Side-chain edits to a nanobody against a Gallaecimonas transcriptional regulator

The starting design is a 113-residue nanobody whose three CDR loops sit against the C-terminal part of a Gallaecimonas transcriptional regulator, possibly one domain of the full protein. Every structure and every verdict on binding here is computed, not measured.

Target: MNQSLQFLDAAVFDEASGSIRLDATFNGWRIPCYFHASWFDESQLLAAQADDLINREQLRMEDVIEEALAAEALDVQGELHFD

Starting binder: DVQLVESGGGLVQPGGSLRLSCAASESISPRSIRAWYRQGPGEQRELVAVIVNDERTTYADSVKGRFTISRDNAKNMVYLLMSNLRPEDTAVYYCNRIGHRPWGQGTQVTVSS

The two are predicted to dock like this:
Amino acid sequence: MNQSLQFLDAAVFDEASGSIRLDATFNGWRIPCYFHASWFDESQLLAAQADDLINREQLRMEDVIEEALAAEALDVQGELHFD
Amino acid sequence: DVQLVESGGGLVQPGGSLRLSCAASESISPRSIRAWYRQGPGEQRELVAVIVNDERTTYADSVKGRFTISRDNAKNMVYLLMSNLRPEDTAVYYCNRIGHRPWGQGTQVTVSS
């Protein structure tokens, strides 16, 4: 079991950003990760779509977060944004 | 279906410079995380440079101070400016968007006297 990367919270629709948010815990630090509409090939995300998108894509979302962390790709706010 | 095409490779002498280009077939979000990787003979592909949101760049230790990643969103281009090249920089260079596949064919850089 890799203790350095965990997903302790469920992915959810984030109203403020209009994206799906899946927080990672990496080496004990919480890293907010946002998946924006274009990452799902959508022009806009609606809250009603969120559960279906999450069910279909969560494993891929986790893989992408792991790849970005290995690449040290946090932005200046300490977050990851995927489009 | 965005396609990324690497170009600008070639044969260069040690100490020389080269600029690699990564052309996208369509406009790509400025927030996309863009990266250059390389794979030398008999080696695994390794991360070389990352650009995040046009603000933050990171580099492998082996290239810090010699390589610069940049992007031009109006032209759908990402660049890797390589300076003070060494024989150990010899590799096929690939660009990619983190979180996306597949890999392109790459562009060969050969540093030899």

Numbering is sequential along each chain. In CDR1, binder Arg31 bonds to target His36 and Asp83, and Ile33 touches Ala73. In CDR2, Val52 and Arg56 lie along the target loop from Glu72 to Asp75. In CDR3, Ile98 rests on helical Glu67 and Ala68, and Arg101 pairs with Glu67. Edits name binder residues, and their contact partners are the target's. Each variant is compared with the incumbent, the best design so far.

Variant 1. If p.Glu55Phe + p.Ile98Asp were made, binding would probably be severely compromised. No reliable pose emerges. Glu55 has no steady partner, but Ile98 lies against target Glu67 and Ala68, where a carboxylate plausibly meets repulsion.

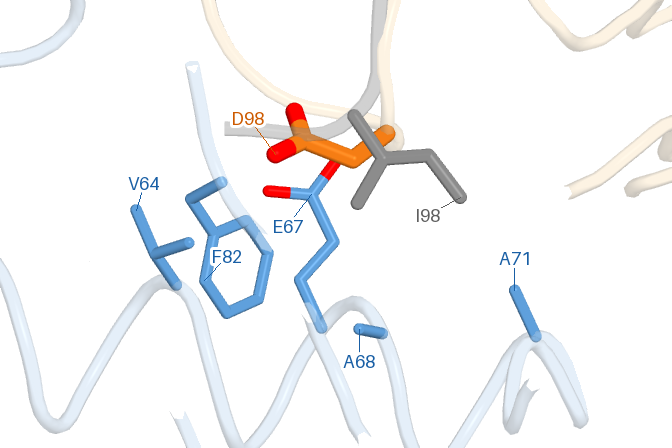
The p.Ile98Asp edit, overlaid on the earlier pose near target Glu67 and Ala68, with the old side chain gray, the new orange and target residues blue. Only one of the repeated predictions is pictured each time, with dashes for its possible hydrogen bonds; only those that persist from model to model count as bonds in the text.

Variant 2. If the binder takes on p.Ser32Asp + p.Val50Leu, its engagement will likely be impaired. Ser32 grazes target Asp83, and Val50 grazes Ala71 and Ala73. The new pose is uncertain, though placing one aspartate beside another may be costly.

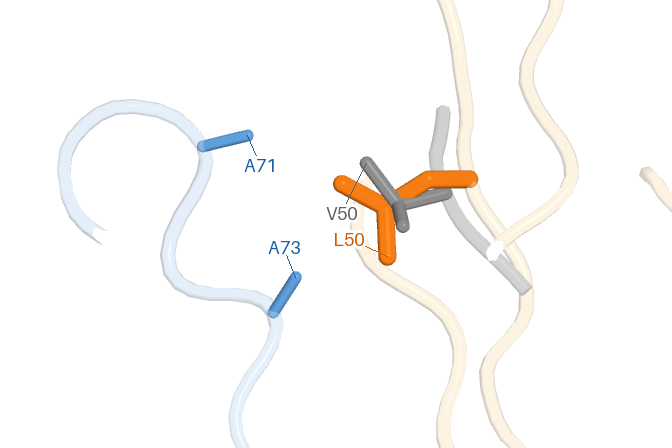
The p.Val50Leu edit beside target Ala71 and Ala73.

Variant 3. The pair p.Arg56Val + p.Ile98Lys leaves a much weaker predicted binder, with no settled pose. Valine cannot reproduce Arg56's side-chain hydrogen bonds to the target backbone at Glu72 and Leu74. Lysine might complement Glu67, but it replaces a branched nonpolar contact.

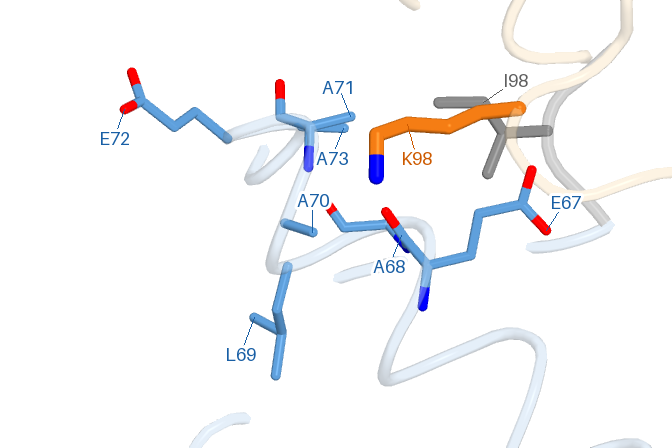
The p.Ile98Lys edit, overlaid on the earlier pose near target Glu67 and Ala68.

Variant 4. If p.Pro30Ser + p.Arg31Phe + p.Val52Thr is engineered in, the target is expected to find a far looser partner. The model cannot place it reliably. Phenylalanine forfeits Arg31's salt bridge to target Asp83, and threonine adds polarity against Ala73. Pro30 has no steady contact to lose.

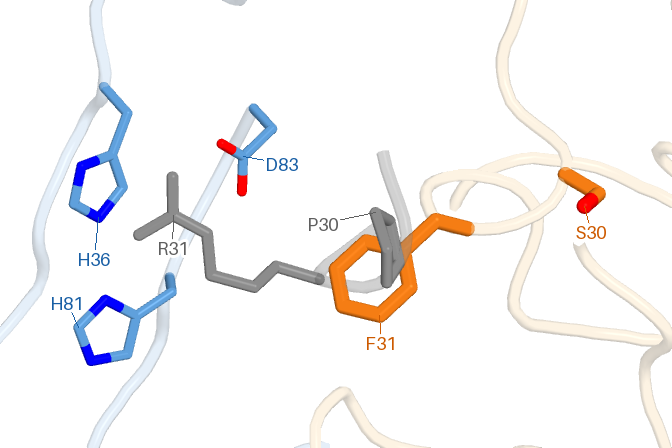
The p.Arg31Phe and p.Pro30Ser edits, overlaid on the earlier pose near target His36, His81 and Asp83.

Variant 5. With p.Ser29Tyr + p.Ile33Val + p.His100Arg, binding would probably be compromised. The edits enlarge a residue touching target Asp83, shorten one touching Ala73 and replace a histidine that brushes Trp39. Without a dependable pose, the cause remains open.

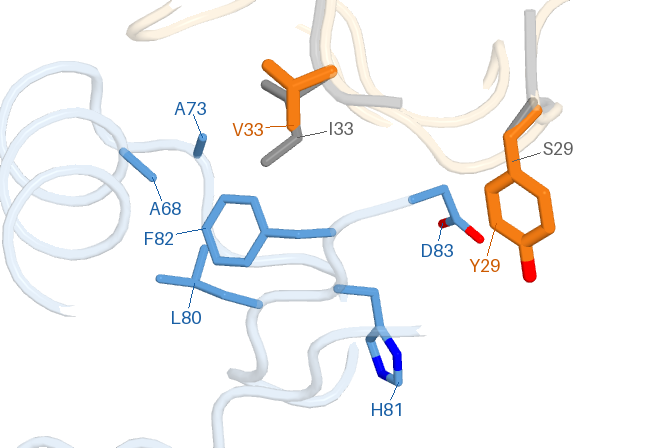
The p.Ser29Tyr and p.Ile33Val edits, overlaid on the earlier pose near target Ala73 and Asp83.

Variant 6. If the binder takes on p.Ile33Arg + p.Val52Leu + p.Gly99Asn, engagement will likely be greatly impaired. Its placement is unresolved. Ile33 and Val52 both meet target Ala73, which may suit neither a charge nor a longer side chain, and asparagine adds bulk near Arg60 and Val64.

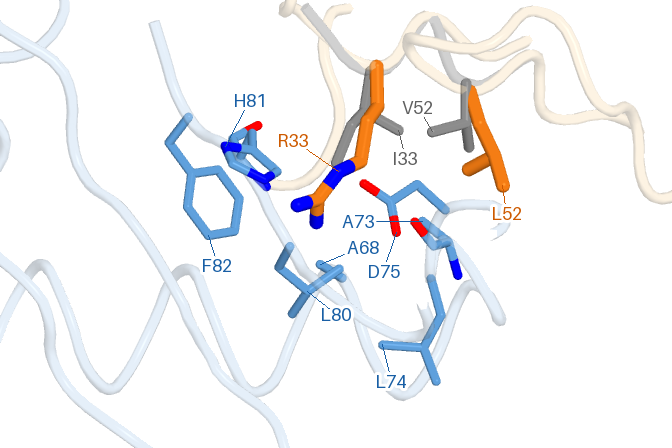
The p.Ile33Arg and p.Val52Leu edits, overlaid on the earlier pose near target Ala73 and Asp75.

Variant 7. The pair p.Arg34Leu + p.Ile98Leu leaves a stronger predicted binder, which becomes the incumbent. Leu98 keeps the contacts with target Glu67 and Ala68, and position 34 has no steady partner before or after. The edited sites thus explain little. Elsewhere, binder Arg31 reaches His81 and Thr58 bonds to the Ala71 backbone.

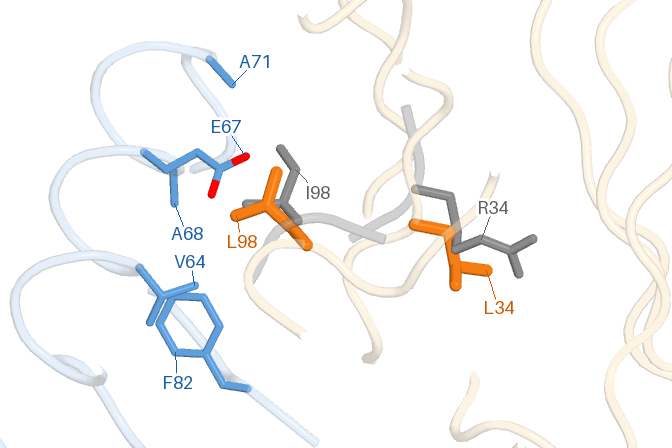
The p.Ile98Leu and p.Arg34Leu edits, with target Glu67, Ala68 and Phe82.

Variant 8. If p.Ser32Arg + p.His100Met is introduced, the target will probably find a much looser partner. Arg32 gains a salt bridge to target Asp83 and a hydrogen bond to Ser38. Met100 still touches Trp39 but loses the histidine's bond to the Asp83 backbone, and several contacts elsewhere lapse.

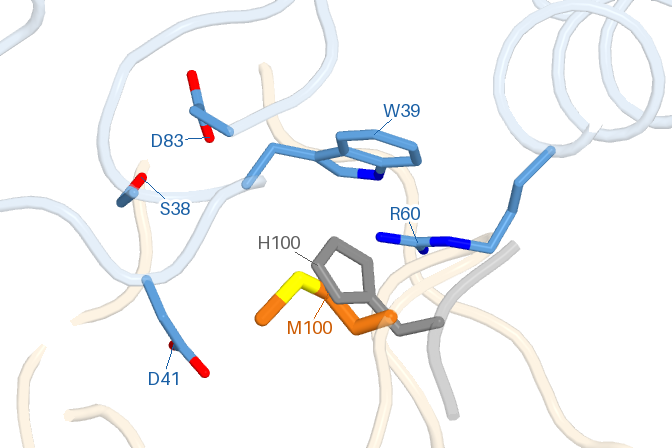
The p.His100Met edit near target Trp39 and Asp83.

Variant 9. If p.Arg31Ile + p.His100Met were made, binding would probably be badly compromised. No trustworthy pose results. Neither new side chain can keep its predecessor's polar link to target Asp83. Met100 is a suspect, being shared with variant 8.

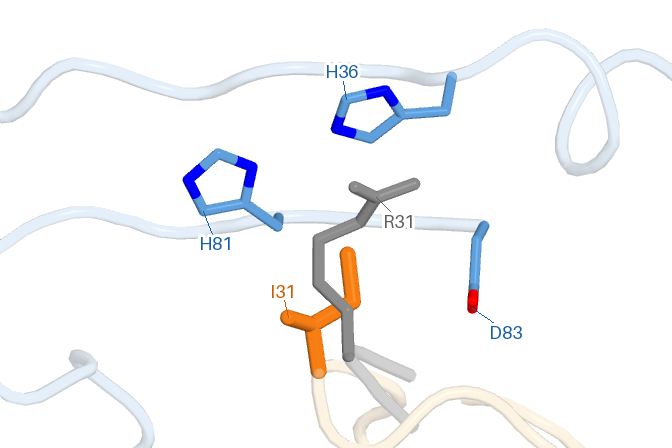
The p.Arg31Ile edit near target His36, His81 and Asp83.

Variant 10. If the binder takes on p.Arg31Ile + p.Ser32Arg, engagement will likely be greatly enhanced, and this becomes the incumbent. The salt bridge to target Asp83 moves to Arg32, which also lies against His81, while Ile31 touches Asp83. Binder Arg97 gains bonds to Asp41 and the Ser38 backbone. Both edits fared poorly alongside Met100, which further implicates the methionine.

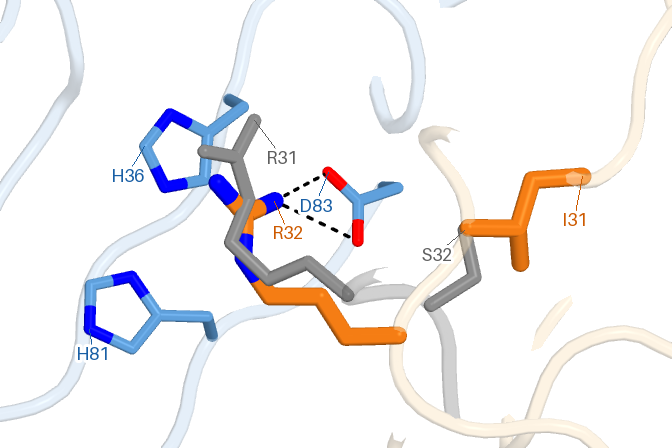
The p.Arg31Ile and p.Ser32Arg edits near target His81 and Asp83, with the old binder overlaid on the new pose.

Variant 11. The pair p.Val52Ile + p.Arg56Phe leaves a weaker predicted binder. Ile52 keeps valine's partners, target Ala73 and Asp75. Phe56 touches Asp75 and Val76 but gives up the hydrogen bonds to the Glu72 and Leu74 backbone, suggesting that this loop prefers a donor.

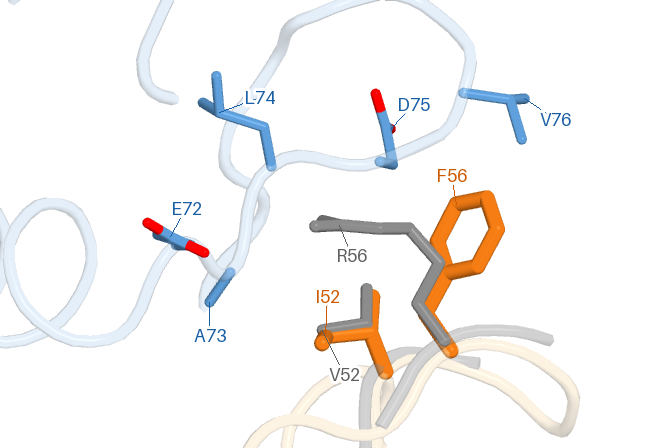
The p.Arg56Phe and p.Val52Ile edits along target Glu72 to Val76.

Variant 12. If p.Pro30Ile + p.Thr58Ser + p.Leu98Ile is engineered in, the target is expected to find a tighter partner, and all three edits carry forward. The restored Ile98 adds target Phe82 to its contacts, possibly a better nonpolar fit. Ser58 keeps the Ala71 backbone bond, and Ile30 stays peripheral. Binder Arg32 and His100 gain hydrogen bonds to His81 and the Trp39 backbone, respectively.

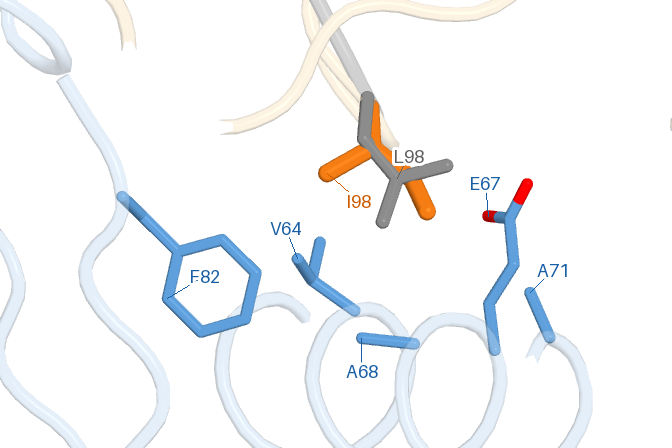
The p.Leu98Ile edit near target Glu67, Ala68 and Phe82.

Variant 13. With p.Asn53Tyr + p.Arg97Asp, binding would probably be severely compromised. The pose becomes indeterminate. Asn53 only skims target Asp75, whereas Arg97 pairs with Asp41 and bonds to the Ser38 and Asp83 backbone, so charge reversal is the likelier cause.

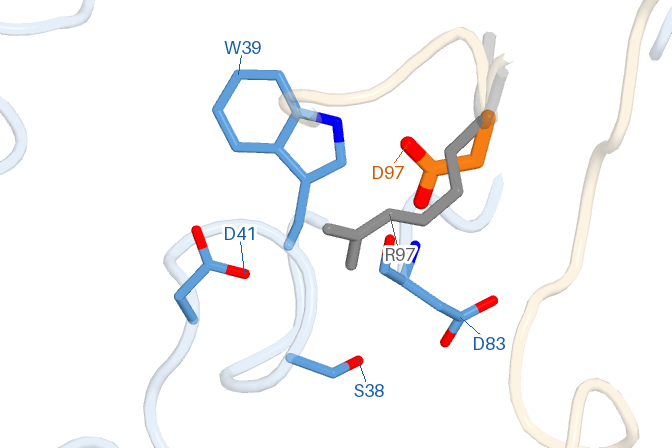
The p.Arg97Asp edit, overlaid on the earlier pose near target Ser38, Asp41 and Asp83.

Variant 14. If the binder takes on p.Val52Trp + p.His100Tyr, engagement will likely be heavily impaired. No convincing pose is found. Tryptophan may be too large against target Ala73 and Asp75, and tyrosine may not preserve histidine's bond to the Trp39 backbone.

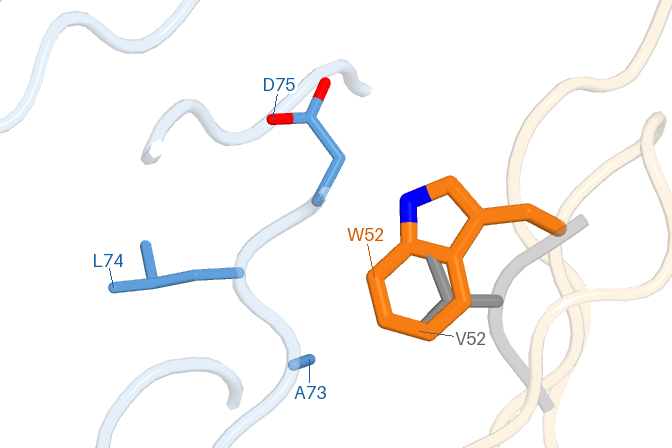
The p.Val52Trp edit near target Ala73, Leu74 and Asp75.

Variant 15. The pair p.Ser58Asn + p.Ile98Tyr leaves a far weaker predicted binder. Asn58 keeps the Ala71 bond, and Tyr98 adds contact with target Val64 and bonds to Trp39, Glu67 and Ala68. However, binder Arg32, Ile33 and Arg97 each lose an interaction, perhaps because the ring displaces its neighbors.

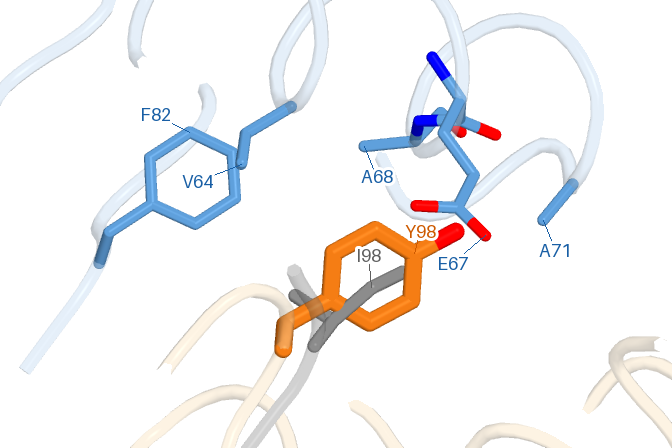
The p.Ile98Tyr edit near target Val64, Glu67, Ala68 and Phe82.

Variant 16. If p.Val52Ile + p.His100Gln is introduced, the target will probably find a much looser partner. Ile52 again keeps its contacts. Gln100 still touches target Trp39 but bonds to Arg60 instead of the Trp39 backbone. Binder Arg97 loses its Asp41 salt bridge and Arg32 its His81 bond, suggesting that His100 helps organize this region.

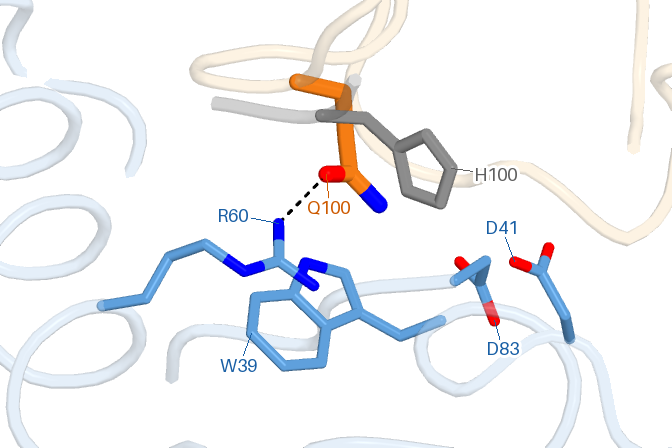
The p.His100Gln edit near target Trp39, Asp41 and Arg60.

Variant 17. If p.Ile31Pro + p.Arg56Lys + p.Ile98Leu were made, binding would probably be compromised. Pro31 still touches target Asp83, but Lys56 keeps only the Leu74 backbone bond and Leu98 loses Phe82. Binder Gly99 and His100 also lose hydrogen bonds, so the cost may be distributed.

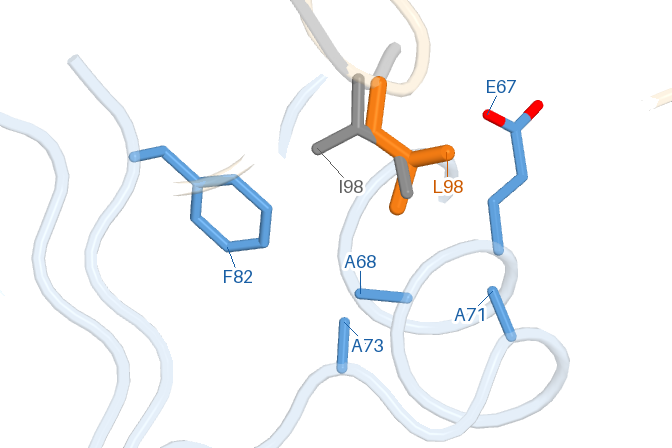
The p.Ile98Leu edit near target Glu67, Ala68 and Phe82.

Variant 18. If the binder takes on p.Ile33Phe + p.Ser58Glu, engagement will likely be sharply impaired. The complex is not reliably modelled. An aromatic ring may crowd the space Ile33 fills by target Ala73 and Phe82, while glutamate is poorly suited to replace serine's bond to the Ala71 backbone.

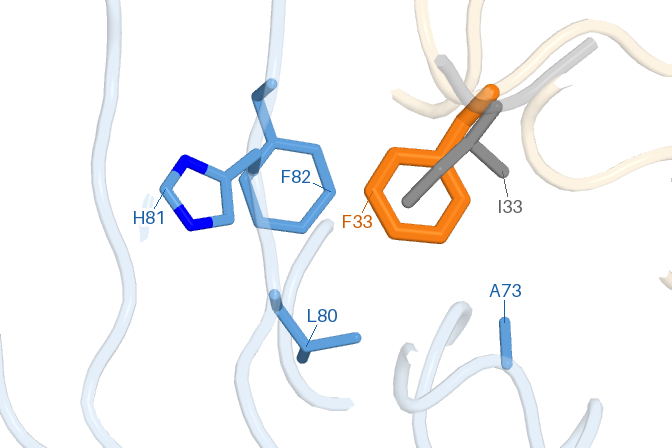
The p.Ile33Phe edit near target Ala73 and Phe82.

Variant 19. The pair p.Arg32Lys + p.Ile98Leu leaves a much weaker predicted binder. Despite keeping the charge, Lys32 loses the salt bridge to target Asp83 and the hydrogen bond to His81. Leu98 again misses Phe82. The fall exceeds that of variant 17, which shares Leu98, hinting that arginine's broad guanidinium group matters.

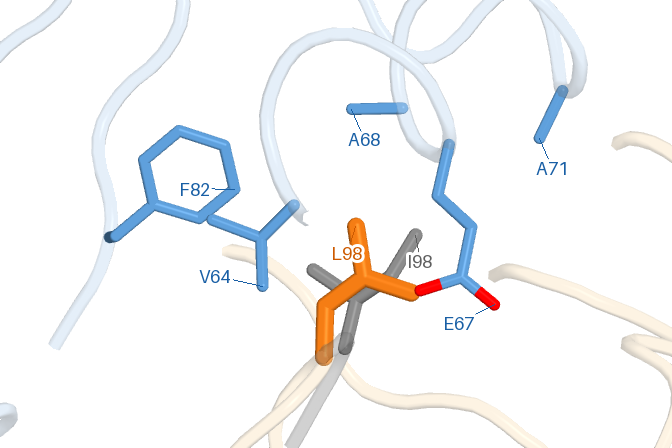
The p.Ile98Leu edit with target Val64, Glu67, Ala68 and Phe82.

The best design is variant 12, predicted to bind far better than the start, with a confidently modelled interface. Its net edits are p.Pro30Ile + p.Arg31Ile + p.Ser32Arg + p.Arg34Leu + p.Thr58Ser.

Final binder: DVQLVESGGGLVQPGGSLRLSCAASESISIIRILAWYRQGPGEQRELVAVIVNDERTSYADSVKGRFTISRDNAKNMVYLLMSNLRPEDTAVYYCNRIGHRPWGQGTQVTVSS

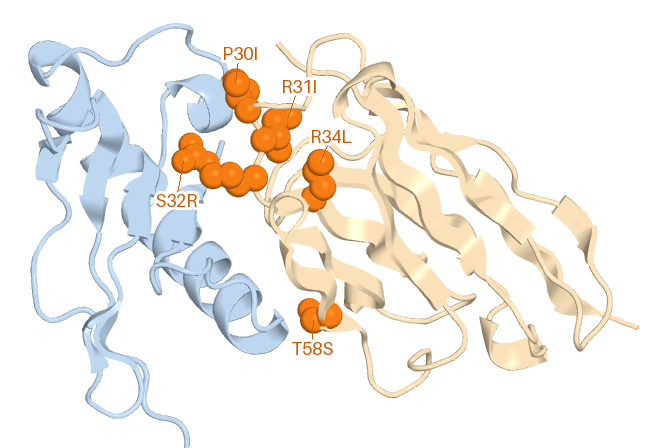
The final complex, with the target pale blue, the binder pale orange and side chains that differ from the start as orange spheres.

The predictions favor arginines at binder position 32, facing target His81 and Asp83, and at 97, facing Asp41, with His100 against Trp39. They favor moderate aliphatic side chains on the target's nonpolar surface: Ile33 and Val52 at Ala73, and, in the final setting, Ile98 at Ala68 and Phe82. The target backbone at Ala71, Glu72 and Leu74 suits hydrogen-bond donors, here Ser58 and Arg56.

Because edits always come in groups, individual preferences remain inferences. On that basis, the predictions argue against acids at 32, 97 or 98, aromatic bulk at 33, 52 or 98, lysine in place of Arg32 or Arg56, and replacing His100. Extra contacts at one site appear to be worth little when they cost the surrounding polar bonds.